Side-chain chemistry at a nanobody interface with a RelE/ParE family toxin

A surface that mixes exposed hydrophobic groups with charged ones asks a binder to cover the former without leaving the latter short of polar partners. The largely helical site examined here, on a type II toxin-antitoxin system RelE/ParE family toxin from Alphaproteobacteria, posed this problem by placing phenylalanine and tyrosine rings beside arginines. Every statement about binding rested on computed assessments of predicted structures, and neither structures nor outcomes were measured.

The target sequence was: MGYRFSEQALNDADALYQSSLDQFGPRAAERYFAFMLNAAQFAADHPLASPERTGSSIPLRVRYFGAHLLVYQTVEGGIVIQRIFHQNQDWFDLL

The starting nanobody, of 118 residues, was: QVKLEESGGGLVQAGGSLRLSCAASGSISSSLLIGWFRQAPGKEREFVADIDWSDGSTYYADSVKGRFTIYRDNYKNTVYLQMNSLKPEDTAVYYCNAADVRELSGYWGQGTQVTVSS

Computed backbone of the complex, before any changes:
Amino acid sequence: MGYRFSEQALNDADALYQSSLDQFGPRAAERYFAFMLNAAQFAADHPLASPERTGSSIPLRVRYFGAHLLVYQTVEGGIVIQRIFHQNQDWFDLL
Amino acid sequence: QVKLEESGGGLVQAGGSLRLSCAASGSISSSLLIGWFRQAPGKEREFVADIDWSDGSTYYADSVKGRFTIYRDNYKNTVYLQMNSLKPEDTAVYYCNAADVRELSGYWGQGTQVTVSS
């Protein structure tokens, strides 16, 4: 029922936070980060609510928030957030 | 969509005051943060202050606290930046910015020059 961020997801989150800070200021960055964490918690509470993406060697699922998405994998006791992408990226090719 | 038009820049001596205005038009939602950034020559653009359109709360960069005041006029959809006790370090182009926190998207004005002479 919990979530963890992979090392790559932590790097993705940091890059998103820094770009948000630079473009929109501290309060926008903090509030959007809270939206991201709420999406991560929702995915942890409902790990099978998002459809599995076919075509990868590992079962991966996607949870959208705002203009972004979390790519996660279910694990014993919760989920691991593997990546964070903008919805307009070719994110499937980047996995 | 939100459009932003800045005004009120100019030349002022150190210790003086200026008031910047940012007129917002278009689809103004309660999720907007409207505020100001500034960019001095040869420096990165930096945050100055913003106001939350939903509750009127404000936030300031440390470098301007106690000297600058951001406030709004709900009838005119206008945000003001009152700049007091101006220093030469405040010399910059000041940009109005509106951030939609839900979509992490934003709108920028064209900028207005503030020059503080010693």

Residues were numbered sequentially along each chain, without an antibody numbering scheme. All mutations were in the nanobody, and each variant was compared with its parent, the best design up to that point. Initially, nanobody Asp50 and Ser57 engaged target Arg27, and nanobody Asp52 paired with target Arg31. The third binding loop, CDR3, lay against target Phe24, Tyr32 and Phe35, while the framework contributed Phe37 and Phe47.

With p.Ser31Asp, predicted binding was stronger. Neither side chain at this CDR1 position made steady contact with the target, so the contacts left the gain unexplained. The variant became the parent.

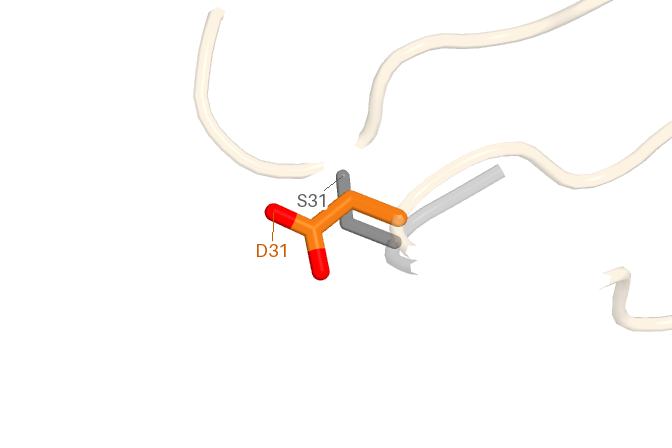
The p.Ser31Asp site, with no target residue near enough to draw; close-ups show old side chains in gray, new ones in orange and target residues in blue. In every panel, a dashed line is a polar contact in that particular model; the text goes by what most predictions agree on, which may be fewer bonds.

The charge reversal p.Glu103Arg made predicted binding much weaker. The CDR3 glutamate had only grazed target Tyr32, Gly66 and Ala67, yet the variant could not be placed reliably. Such marginal contacts did not account for the loss.

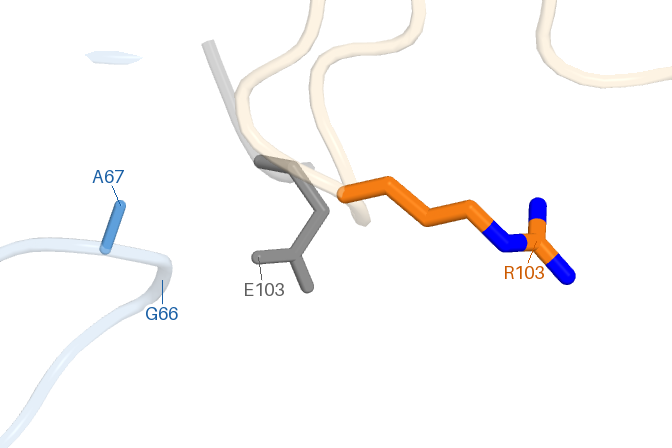
The p.Glu103Arg variant laid onto the parent's pose, near target Gly66 and Ala67.

Predicted binding was weaker for p.Tyr59Gln + p.Ala99Phe + p.Arg102Phe + p.Glu103Trp. In CDR2, Gln59 hydrogen-bonded to the backbone of target Arg27 but gave up the tyrosine's contact with Pro26. The three new CDR3 rings reached target Ala28, Phe35, Gly66 and Ala67, while nanobody Leu104 lost target Ser20. Added aromatic surface was not sufficient, although no single mutation could be blamed.

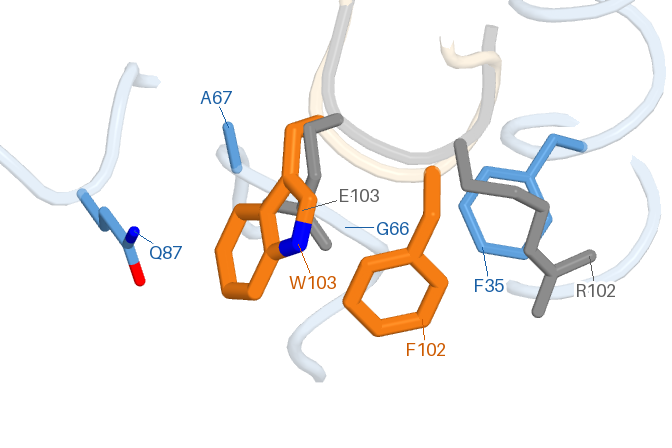
The p.Arg102Phe and p.Glu103Trp sites with target Phe35, Gly66, Ala67 and Gln87.

The combination p.Ser57Leu + p.Arg102Ser + p.Ser105Gly + p.Gly106Leu gave much weaker predicted binding, with no dependable pose. Ser57 had hydrogen-bonded to target Arg27, and leucine has no hydroxyl to offer. The three CDR3 positions had made only glancing contacts, but moving a glycine may also have disturbed that loop.

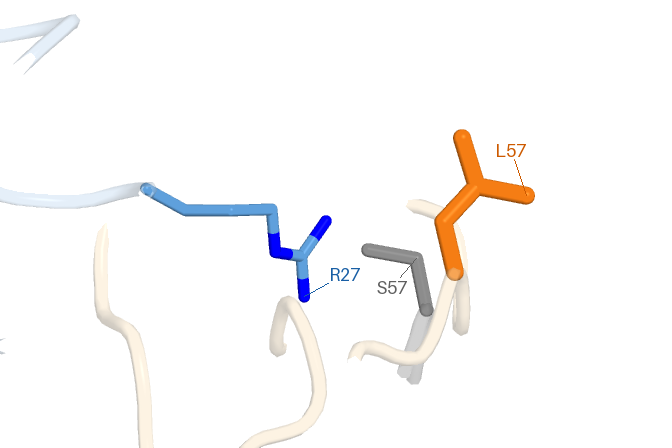
The p.Ser57Leu site beside target Arg27.

On its own, p.Tyr59Leu weakened predicted binding. Leucine still met target Pro26 and Arg27, so the contact partners did not explain the difference. A flat ring plausibly covered the proline and arginine better than a branched chain.

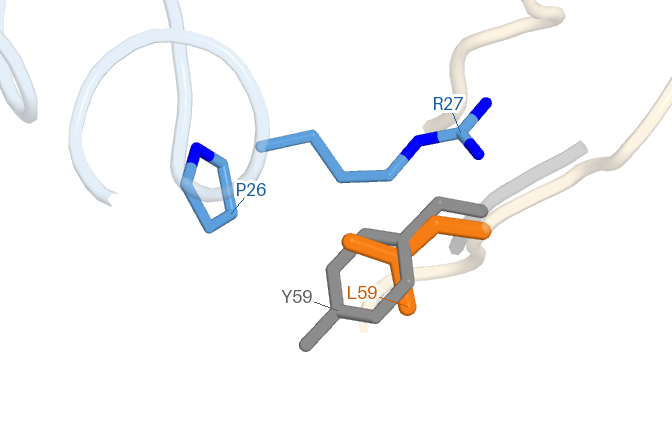
The p.Tyr59Leu site against target Pro26 and Arg27.

For p.Thr58Glu + p.Tyr59Leu + p.Asn97Ser + p.Gly106Thr, predicted binding was much weaker. The nanobody adopted a different pose, with Leu59 moving from target Pro26 and Arg27 to Arg31. Ser97 and Thr106, at positions formerly on the fringe of target Phe24, hydrogen-bonded to target Asn38 and Gln41, respectively. These bonds apparently did not compensate for leaving the original arrangement.

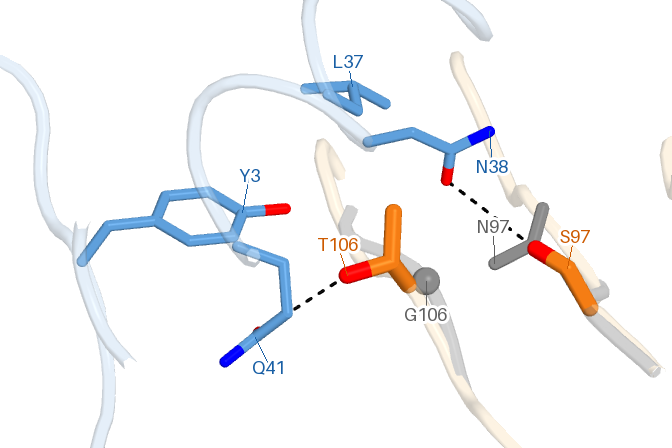
The p.Gly106Thr and p.Asn97Ser sites, with the parent laid onto the new pose, near target Tyr3, Leu37, Asn38 and Gln41.

Stronger predicted binding followed p.Thr58Gly + p.Arg102Leu + p.Leu104Tyr + p.Ser105Asn. Leu104 had touched target Ser20, Phe24 and Tyr32. The tyrosine kept both aromatic partners, extended to Leu16, Ala67 and His68, and hydrogen-bonded to Ser19 and Gln23, as suited a hydrophobic recess with a polar rim. Nanobody Leu102 settled against target Phe35, which the arginine had only brushed in the parent, while positions 58 and 105 stayed peripheral. Their individual contributions unresolved, all four mutations were carried forward.

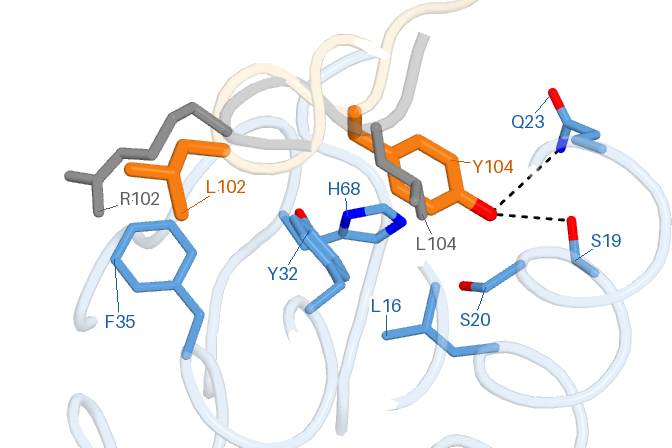
The p.Leu104Tyr and p.Arg102Leu sites among target Leu16, Ser19, Ser20, Gln23, Tyr32, Phe35 and His68.

Against this parent, p.Glu103Thr + p.Tyr104Phe showed weaker predicted binding. Phenylalanine retained most of the ring's contacts but lost target Ala67 and both hydrogen bonds, while position 103 remained marginal. The missing hydroxyl was a likely cause, though it was not tested alone.

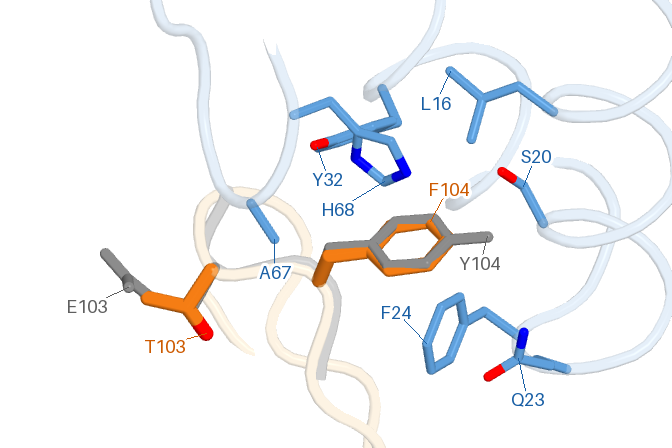
The p.Tyr104Phe and p.Glu103Thr sites with target Leu16, Ser20, Gln23, Phe24, Tyr32, Ala67 and His68.

Predicted binding was also weaker with p.Tyr104Met. Methionine reached only target Ser20, Phe24 and Tyr32, as the original leucine had, and formed no hydrogen bonds. This single mutation supported a contribution from the tyrosine itself, presumably through its breadth and polar tip.

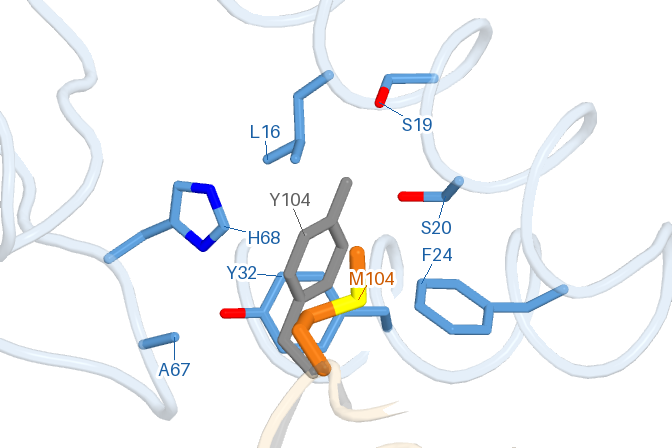
The p.Tyr104Met site among target Leu16, Ser19, Ser20, Phe24, Tyr32, Ala67 and His68.

The pair p.Tyr59Arg + p.Leu102Ile led to weaker predicted binding. Arg59 formed a salt bridge with target Glu30, but lost Pro26 and brought a positive charge close to target Arg27. Ile102 preserved the contact with target Phe35, so repulsion and loss of the ring at position 59 seemed the likelier explanation.

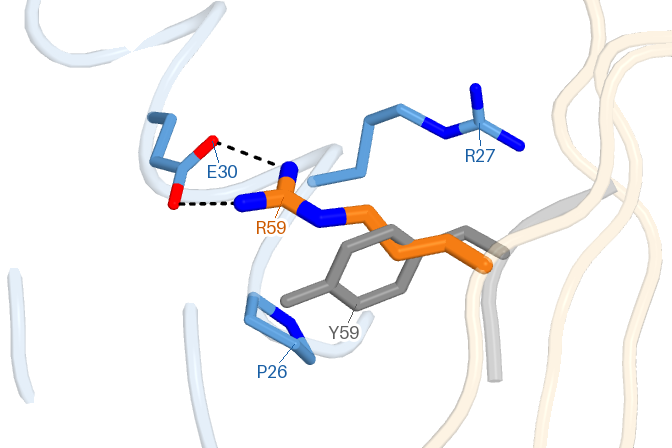
The p.Tyr59Arg site near target Pro26, Arg27 and Glu30.

With p.Leu32Phe + p.Ala99Phe, predicted binding became stronger. Position 32 in CDR1 had no persistent target contact before or after. Phe99 kept the alanine's contact with target Phe24 and added Ala28, which nanobody Val101 relinquished. Meanwhile, nanobody Tyr104 exchanged its hydrogen bonds to target Ser19 and Gln23 for one to Ser20. Better filling beside target Phe24 was plausible, but Phe99 was not isolated and had also appeared in an earlier variant predicted to bind more weakly. Both mutations entered the parent.

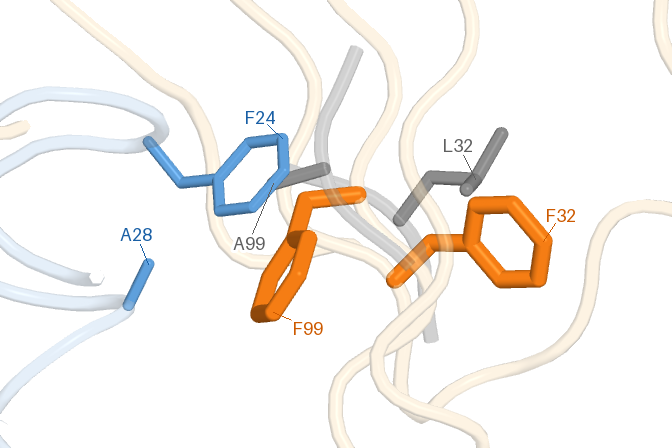
The p.Ala99Phe and p.Leu32Phe sites, with target Phe24 and Ala28.

Much weaker predicted binding resulted from p.Leu33Tyr + p.Asp52Met + p.Ser57Asp + p.Leu102Tyr. Met52 abolished the salt bridge to target Arg31, and Asp57 kept only the backbone hydrogen bond to target Arg27. Tyr33 had the same partners as the leucine, and Tyr102 added a hydrogen bond to target Arg31. That neutral bond was probably a poor substitute for the charge pair.

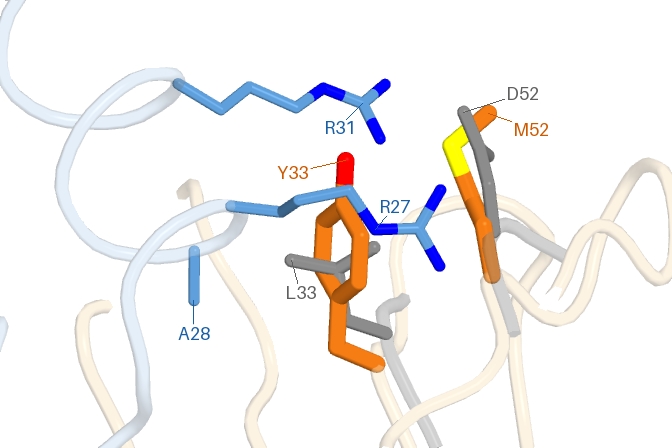
The p.Leu33Tyr and p.Asp52Met sites with target Arg27, Ala28 and Arg31.

Introduced into the current parent, p.Glu103Arg left predicted binding essentially unchanged, and was not retained. Both side chains merely skimmed target Gly66 and Ala67. The earlier loss thus appeared to depend on the surrounding sequence, and did not indicate a general need for negative charge here.

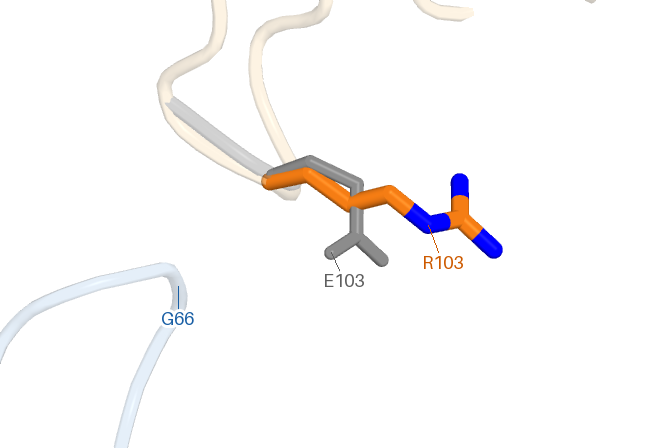
The p.Glu103Arg site near target Gly66.

Predicted binding stayed about the same with p.Gly58Ala. Either residue lay at the edge of target Arg27, where an added methyl group apparently mattered little. The parent kept glycine.

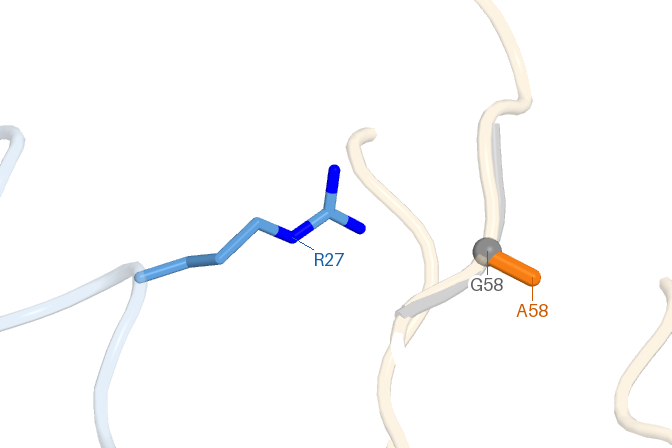
The p.Gly58Ala site near target Arg27.

The variant p.Asp52Tyr + p.Ser57Asp + p.Phe99Tyr + p.Leu102Tyr had much weaker predicted binding. Tyr52 rested against target Arg27 and Arg31 but could not form the salt bridge, and Asp57 again lacked one of the serine's hydrogen bonds. Positions 99 and 102 kept their partners, which pointed to the CDR2 changes without establishing them as the cause.

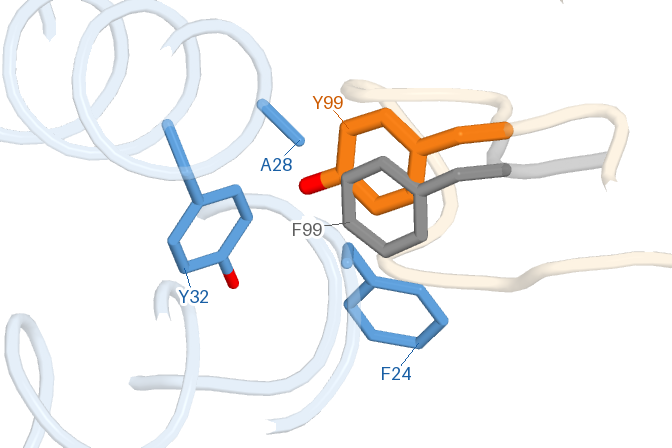
The p.Phe99Tyr site with target Phe24, Ala28 and Tyr32.

Enlarging two hydrophobic residues, p.Leu33Phe + p.Val101Leu, weakened predicted binding. Position 33 still met target Arg27, Ala28 and Arg31, and position 101 still met Arg31 and Tyr32, but framework Trp108 lost target Phe24. The extra bulk found no new partners and may have crowded the interface.

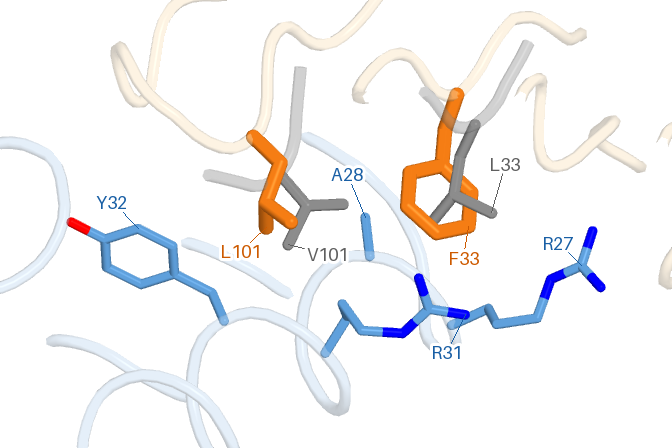
The p.Leu33Phe and p.Val101Leu sites with target Arg27, Ala28, Arg31 and Tyr32.

Predicted binding was much weaker for p.Asp52Trp + p.Tyr104Met, and the pose became uncertain. The pair removed both the carboxylate facing target Arg31 and the ring that spanned the recess beside target Phe24. Since Met104 alone had cost less in an earlier parent, the change at position 52 probably added to the loss.

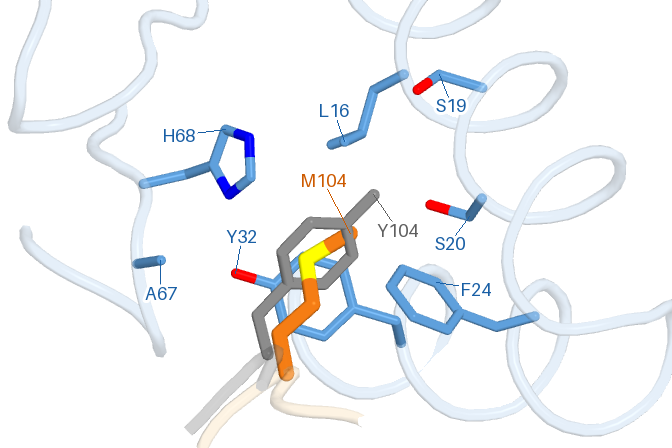
The p.Tyr104Met site with target Leu16, Ser19, Ser20, Phe24, Tyr32, Ala67 and His68.

The best design overall therefore carried p.Ser31Asp + p.Leu32Phe + p.Thr58Gly + p.Ala99Phe + p.Arg102Leu + p.Leu104Tyr + p.Ser105Asn. Its predicted binding was much stronger than that of the starting nanobody, and its interface was modelled with confidence.

Its sequence was: QVKLEESGGGLVQAGGSLRLSCAASGSISSDFLIGWFRQAPGKEREFVADIDWSDGSGYYADSVKGRFTIYRDNYKNTVYLQMNSLKPEDTAVYYCNAFDVLEYNGYWGQGTQVTVSS

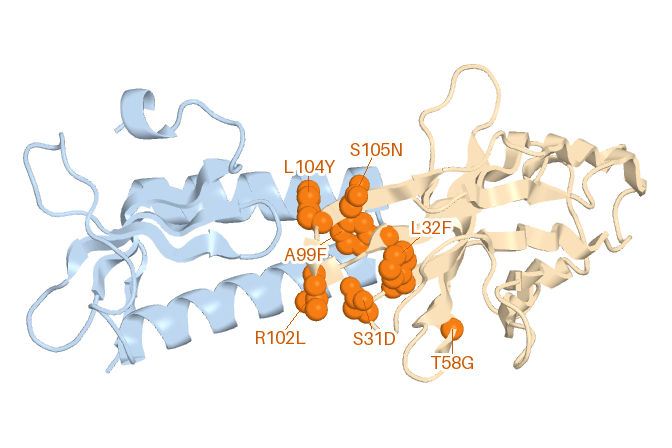
The whole final complex, with the target in pale blue, the nanobody in pale orange and side chains differing from the start as orange spheres.

Taken together, the predictions favored polar partners for the target's arginines and fitted hydrophobic cover for its rings. Nanobody Asp50 and Ser57 served target Arg27, Asp52 served target Arg31, and an aromatic Tyr59 covered target Pro26 and Arg27. Tyrosine at position 104 suited the recess formed by target Leu16, Phe24, Tyr32 and His68, with its hydroxyl at the polar rim. Phe99 beside target Phe24 and Leu102 beside target Phe35 belonged to favored combinations, supported by framework Phe37, Phe47 and Trp108. The predictions disfavored replacing Tyr59 or Tyr104 and, on evidence from combined mutations only, removing Asp52 or Ser57, placing positive charge next to target Arg27, or enlarging Leu33 and Val101 together.